# Substitutions in a minibinder against a Ruegeria surface antigen domain-containing protein

The target was a surface antigen domain-containing protein from Ruegeria.

Target sequence: MRLVVAFLLAVGLFGASAEAKPLSRIIAELGLEPEDFQLMGAASRQLIVDGKPVVGRESGWENATTDSQGTVRVDAVQGDCAVLHHVIRPKGAQDPRVIGTRLCKGADGAWTLTP

Starting binder: QEEEEEEAEALLLLFMYIFEYFEENKKGGKGKKQKEQIIRFFEEMLSKYPDSEELKELYYAFLNQ

Structure prediction before any mutation:
């Protein structure tokens, strides 16, 4: 949490003068905060039980501070990767955002969000 | 209309990738390949949405870290 906040604040302090609008403003235009991304990651990793994702397993998250919420579900398992389906409701959003992500197991056994 | 939705999804994915990169990097992880993967994804999205100021701003913010 602190590292993401420090990153956003540092860019905001200098970026507003040189690069364009600060990163924190870009994130706010999506209706999400850095804490929401932390909760999404935690919910995604909850789908890995005993090192195994299972198709159809679902987890939810909510952030009372931001009034944001979402769900994440395992849509498929492809080798060491879980294909995840997110439904995300930023604060005030009438329609949710639906995105797909991949969470893959690395050589060290850690599951990492992978492009 | 459809392109705007795809661009917004790309931005959300990029935020998710960047957040995880910094969380993992500060835990003493080795983020060189992860950073390279994120840069490639950025470049793909900038090719798709060359006029997106939001993508350009996020890209430059990420590179300056």
């Amino acid at each position: 949490m602190r590292l993401v906040v420090a990153f956003l604040l540092a860019v905001g302090l200098f970026g507003a003068s040189a690069e364009a609008k600060p990163l924190s403003r870009i994130i706010a235009e999506l209706g999400l905060e850095p804490e929401d991304f932390q909760l999404m990651g935690a919910a995604s990793r909850q789908l890995i039980v005993d090192g195994k994702p299972v198709v159809g397993r679902e987890s939810g998250w909510e952030n009372a501070t931001t009034d944001s919420q979402g769900t994440v579900r395992v849509d498929a398992v492809q080798g060491d990767c879980a294909v995840l389906h997110h439904v995300i409701r930023p604060k005030g959003a009438q329609d949710p955002r639906v995105i797909g992500t991949r969470l893959c197991k690395g050589a060290d056994g850690a599951w990492t969000l992978t492009p | 209309q459809e392109e705007e939705e795809e661009e917004a999804e790309a931005l959300l994915l990029l935020f998710m990738y960047i957040f995880e990169y910094f969380e993992e990097n500060k835990k003493g992880g080795k983020g060189k390949k992860q950073k390279e993967q994120i840069i490639r994804f950025f470049e793909e999205m900038l090719s798709k949405y060359p006029d997106s100021e939001e993508l350009k701003e996020l890209y430059y913010a990420f590179l300056n870290q």

All structures and effects on binding described here were predicted computationally, not measured.

## A8K

A8K, in the binder's first helix, was predicted to be tolerated, and the starting design remained the parent. A8 had only grazed the target's L30 and R97. The lysine lay against R97, bringing two positive charges together, while the binder's E5 gained a salt bridge to that arginine. These effects may have offset each other.

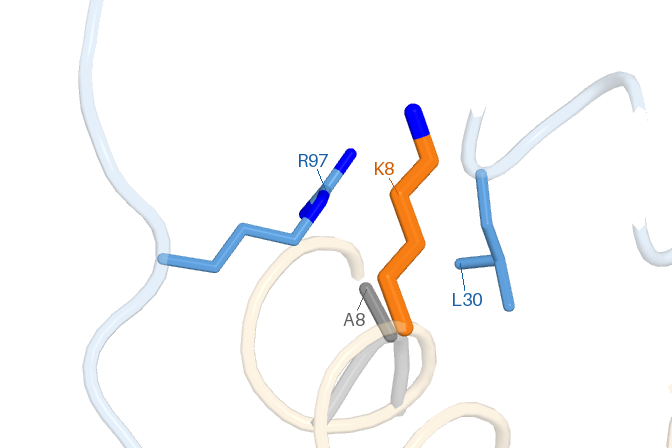
A8K beside target L30 and R97, with the old side chain gray, the new one orange and target residues blue. Each close-up shows one of several predicted models, with close polar atoms joined by dashes; the text goes by what most predictions agree on, which may be fewer bonds.

## F22L and E23Q

The helix 1 mutant F22L/E23Q ranked level with the parent and was not kept. The binder shifted, with position 22 trading the target's F7 for M1, and position 23 moving from a glancing contact with M1 to one with Q38. Neither original side chain appeared essential.

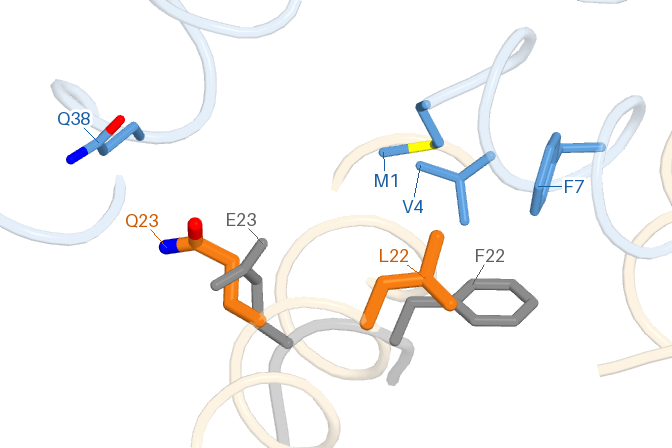
F22L and E23Q with target M1, V4, F7 and Q38.

## E23D and F62W

E23D with F62W left the modelled interaction essentially unchanged, so the parent stayed. D23 formed a salt bridge with the target's R45, while position 62, in helix 3, had no stable target contact as either residue. The binder's M16 and F19 also exchanged some packing partners. An attractive new charge pair thus brought no net benefit.

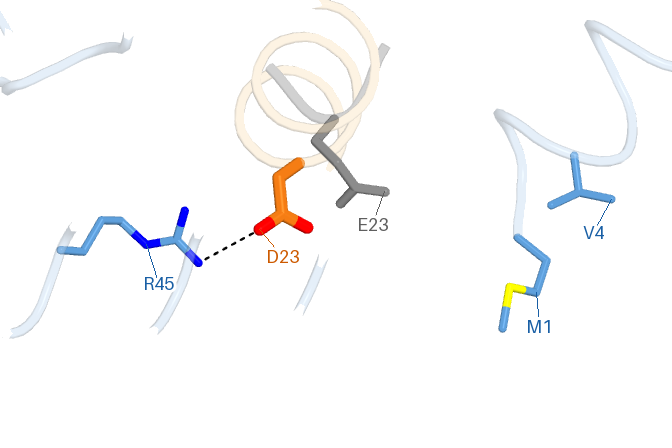
E23D with target M1, V4 and R45.

## L12N and A61V

L12N with A61V was predicted to be severely damaging and was discarded. No reliable pose emerged. L12, in helix 1, had rested against the target's F37, R97 and I99, whereas A61, in helix 3, had only brushed V11. Putting a polar amide into a largely hydrophobic site seems the likelier cause, although the substitutions were not tested separately.

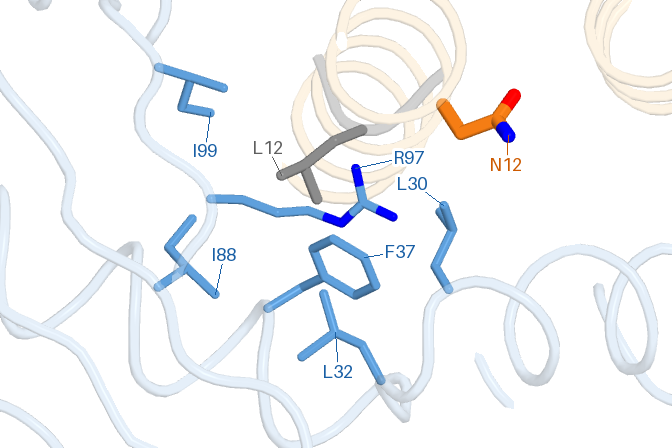
L12N, overlaid on the parent's pose, with target L30, L32, F37, I88, R97 and I99.

## M16L and N64H

The M16L/N64H mutant ranked about the same as the parent and was set aside. In helix 1, M16 had reached the target's F37, M40, I99, T101 and L113, while leucine, in a shifted pose, retained only F37. Position 64, in helix 3, made no lasting target contact before or after. Methionine's long reach was apparently dispensable.

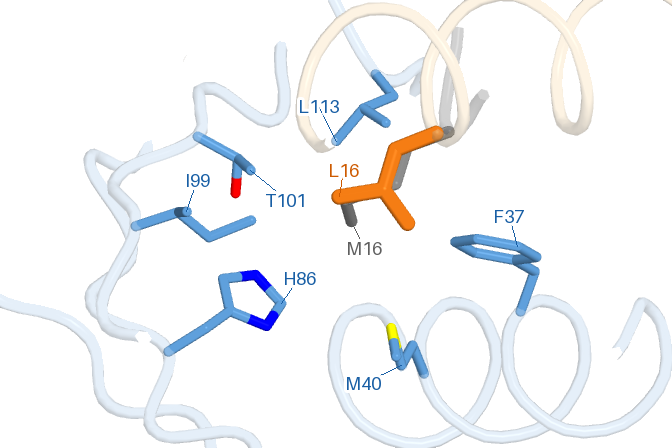
M16L with target F37, M40, H86, I99, T101 and L113.

## E9K and E54K

With E9K and E54K, the modelled interaction got stronger, and this mutant became the parent. In helix 3, E54 had paired with the target's K21 but sat close to the like-charged E29. K54 instead formed a salt bridge with E29 and packed against I26. In helix 1, K9 kept the contact with the target's I99, and the binder's E5 gained a salt bridge to R97. Turning repulsion into attraction at E29 is a plausible explanation, but E9K may have contributed too.

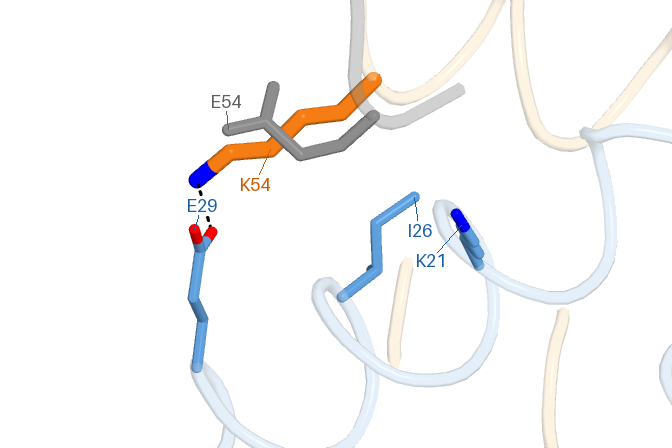
E54K with target K21, I26 and E29.

## F15I and E43K

F15I with E43K was predicted to be advantageous, and both were carried forward. F15, in helix 1, had covered the target's L23, I26, I27, L30 and F37. The smaller isoleucine kept L23, I27 and F37, and the binder's L58 now reached I26, suggesting that the helices fitted this hydrophobic patch better. Position 43, in helix 2, had no persistent target contact, though an indirect effect of its charge reversal could not be excluded.

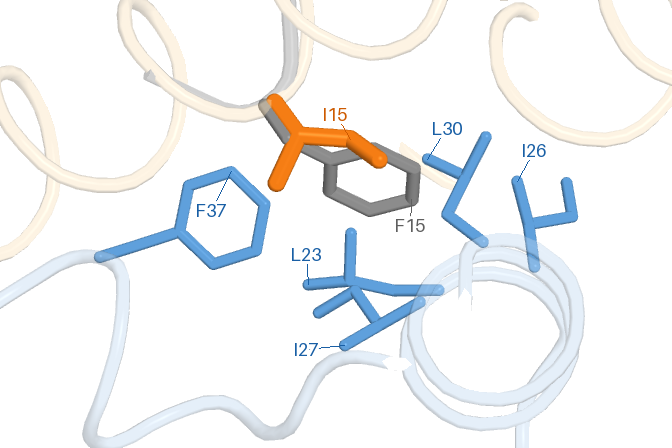
F15I with target L23, I26, I27, L30 and F37.

## E23R

E23R alone ranked better and gave the next parent. The glutamate had only skimmed the target's Q38, whereas the arginine lay against R45 despite their shared charge. Arginines can stack through their flat guanidinium groups, which might be relevant, but the contacts did not clearly explain the gain.

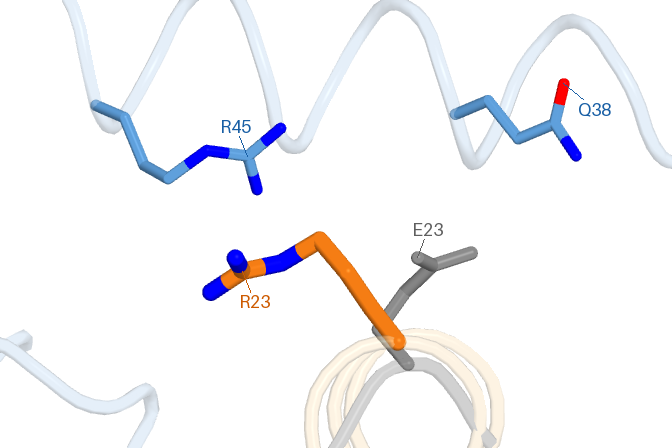
E23R with target Q38 and R45.

## Q37R and L58Y

Combining Q37R and L58Y made the modelled interaction much weaker, and neither was retained. In helix 2, R37 added the target's T114 to an existing contact with P115. In helix 3, Y58 kept the target's I26 but lost L23. Helix 1 suffered as well, with L11 leaving I26, L12 leaving I99 and I15 leaving L23. The bulky tyrosine may have disturbed the shared hydrophobic packing, though R37 could also have mattered.

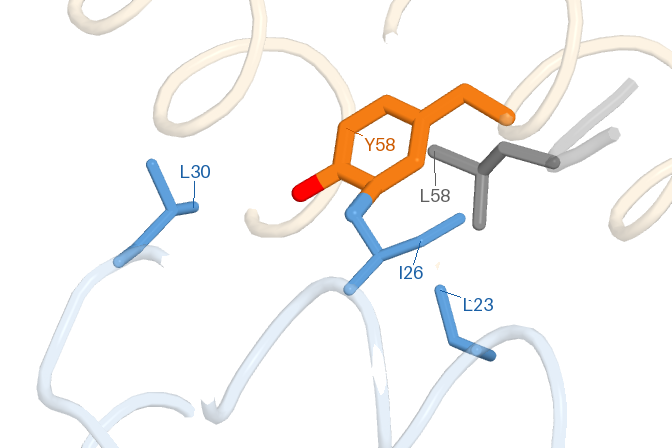
L58Y with target L23, I26 and L30.

## F19Q and K54D

The F19Q/K54D mutant ranked worse and was dropped. The F19 ring, in helix 1, had spanned the target's I27, P34, F37 and Q38, of which glutamine kept only F37. D54 found a salt bridge with the target's R25 but put negative charge back beside E29. Either the lost packing or the renewed repulsion could have been responsible.

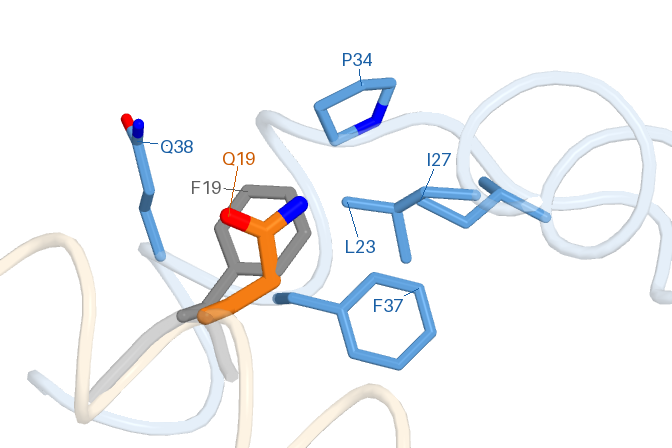
F19Q with target L23, I27, P34, F37 and Q38.

## L13Q and M16L

L13Q with M16L strengthened the modelled interaction, and the pair entered the parent. In helix 1, Q13 preserved the packing on the target's I99 and added a hydrogen bond to the backbone of G100. Position 16 kept F37 and exchanged H86 for M40. The binder's Y17 gained packing on T101 and a hydrogen bond to the R102 backbone, while E24 reached T112.

Since M16L had been neutral alongside N64H, polar contacts along this target strand were an appealing explanation. That earlier parent was different, however, so Q13 could not take sole credit.

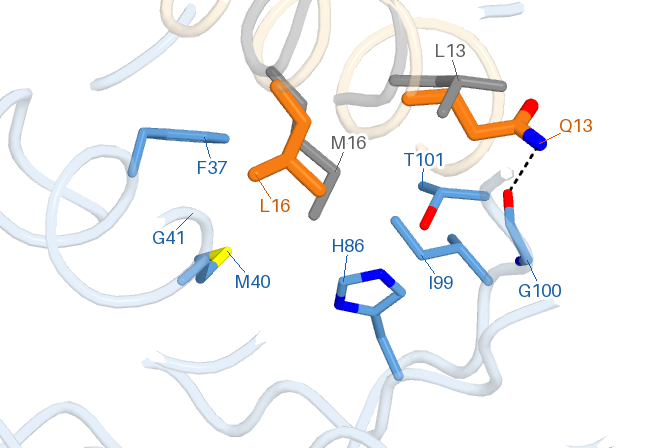
M16L and L13Q with target F37, M40, G41, H86, I99, G100 and T101.

## A8V and L16I

A8V and L16I together were predicted to be tolerated, and the parent was unchanged. Valine added the target's L30 to its R97 contact, and isoleucine added T101 to F37 and M40, while the binder's E5 lost its packing against R97. Both sites accepted branched aliphatic side chains, but the extra contacts brought no evident advantage.

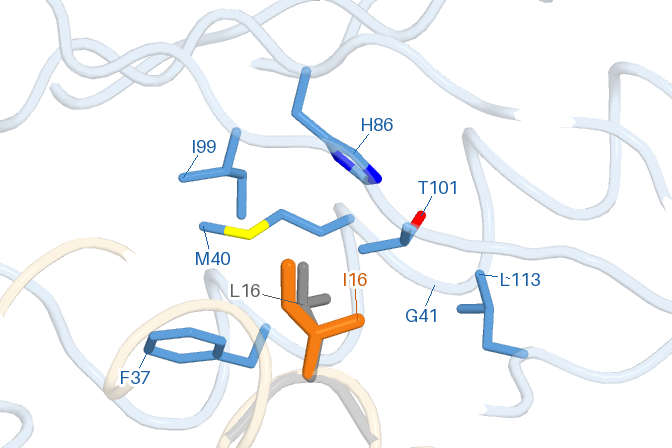
L16I with target F37, M40, G41, H86, I99, T101 and L113.

## E5D and E20K

The helix 1 mutant E5D/E20K ranked far worse and was abandoned, having yielded no dependable pose. E5 had formed a salt bridge with the target's R97. E20 had paired with R45, packed against T112 and L113, and hydrogen-bonded to the L113 backbone. Lysine would face a like charge and could not accept a hydrogen bond, making it the stronger suspect, although the shorter D5 may also have struggled to reach its partner.

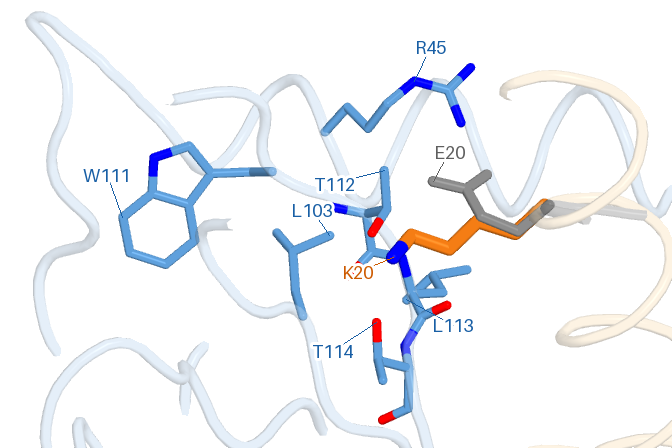
E20K, overlaid on the parent's pose, with target R45, L103 and W111 through T114.

## Q37A

Q37A made no appreciable difference to the ranking and was not adopted. Both glutamine and alanine only grazed the target's T114 and P115, suggesting that this helix 2 side chain contributed little.

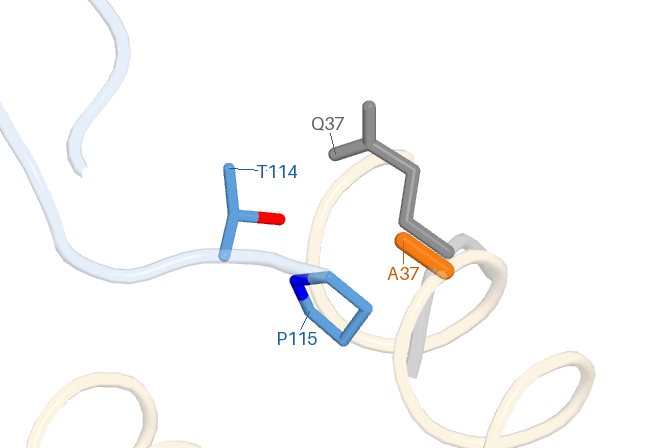
Q37A with target T114 and P115.

## L16Y and L58Y

L16Y with L58Y was predicted to be highly damaging, so the parent was retained. L16 had sat against the target's F37 and M40, and L58 against L23 and I26. The mutant could not be placed with confidence, perhaps because the rings crowded sites suited to slimmer side chains. Both mutants carrying L58Y had fared badly, but it was never examined alone.

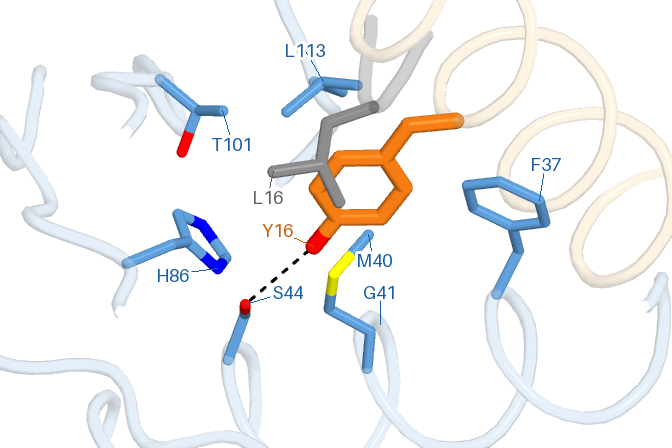
L16Y, overlaid on the parent's pose, with target F37, M40, G41, S44, H86, T101 and L113.

## Y17M and K54Y

The modelled interaction weakened sharply with Y17M and K54Y, and both were discarded. In helix 1, methionine kept the target's L113 and P115 but lost T101, T114 and the hydrogen bond to the R102 backbone. Y54 replaced the E29 salt bridge with a hydrogen bond and left I26. The binder shifted, loosening E5 and A8 from the target's R97, and L11 from I26. Two separate anchors had probably been compromised together.

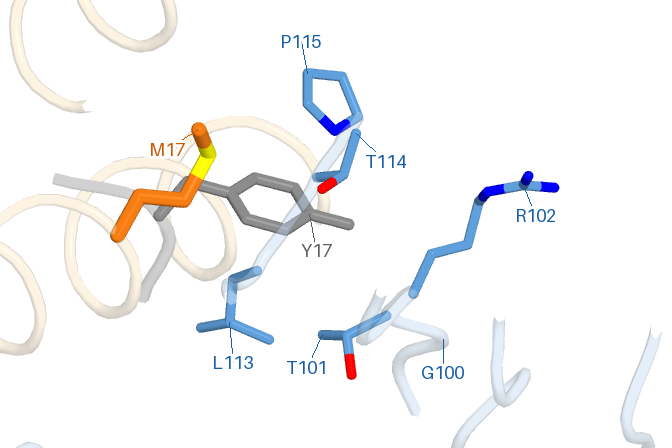
Y17M with target G100, T101, R102, L113, T114 and P115.

## L11I

L11I ranked on a par with the parent and was not taken forward. In helix 1, leucine had packed against the target's I26, while isoleucine only lightly touched I26 and L30. The exact fit here seemed to matter little.

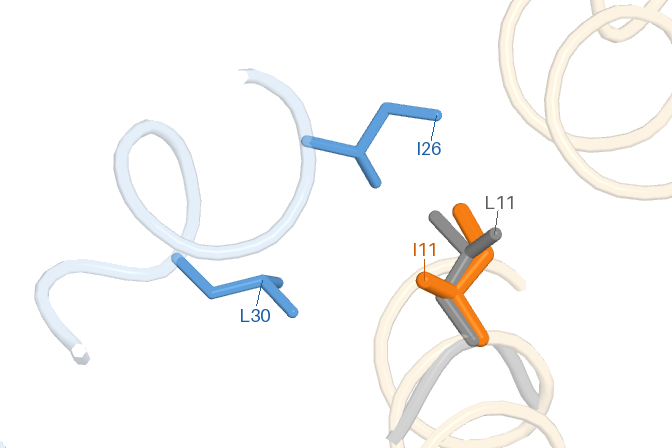
L11I with target I26 and L30.

## F41W

F41W, in helix 2, was predicted to be tolerated, leaving the parent in place. Either ring lay against the target's P115, a common pairing for proline. The binder's Q37 gained a hydrogen bond to T114, while Q13 lost its packing on I99, with no net change in ranking.

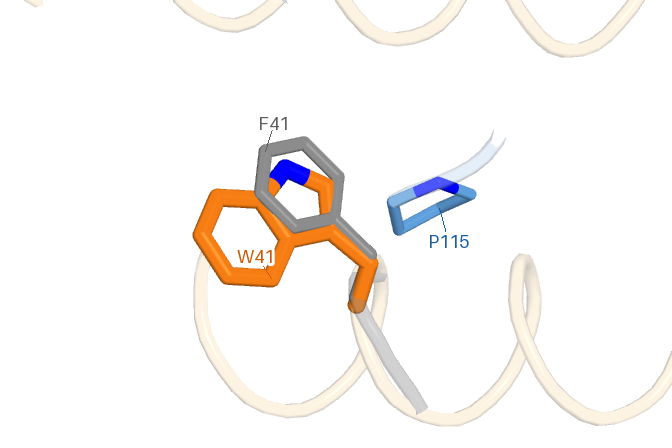
F41W with target P115.

## The final design

The best design was the parent established by L13Q/M16L, which also carried E9K, F15I, E23R, E43K and E54K. It ranked far better than the starting binder, with a confidently predicted interface.

Final binder: QEEEEEEAKALLQLILYIFEYFRENKKGGKGKKQKEQIIRFFKEMLSKYPDSEKLKELYYAFLNQ

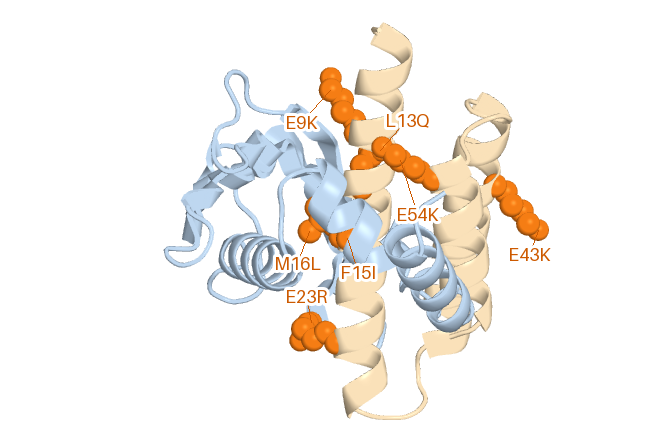
The final complex, with the target pale blue, the binder pale orange and side chains differing from the start as orange spheres.

## What this target wants from a binder

The predictions favored a hydrophobic face on helix 1, with L12, I15, L16 and F19 surrounding the target's F37, supported by L58 against L23 and I26. Medium-sized, non-aromatic side chains suited positions 12, 15, 16 and 58, and an aromatic ring suited 19.

Around that core, they favored Q13 and Y17 hydrogen-bonding to the target backbone at G100 and R102, E20 engaging R45 and L113, E5 facing R97, and K54 facing E29. Arginine was preferred at 23, despite the nearby R45. Binder positions 8, 11, 37 and 41 accepted some variation.

The predictions argued against polar residues at 12 or 19, tyrosine at 16 or 58, a positive charge at 20, and giving up Y17 or K54. Each of these warnings came from a double mutant, so the individual costs remained uncertain.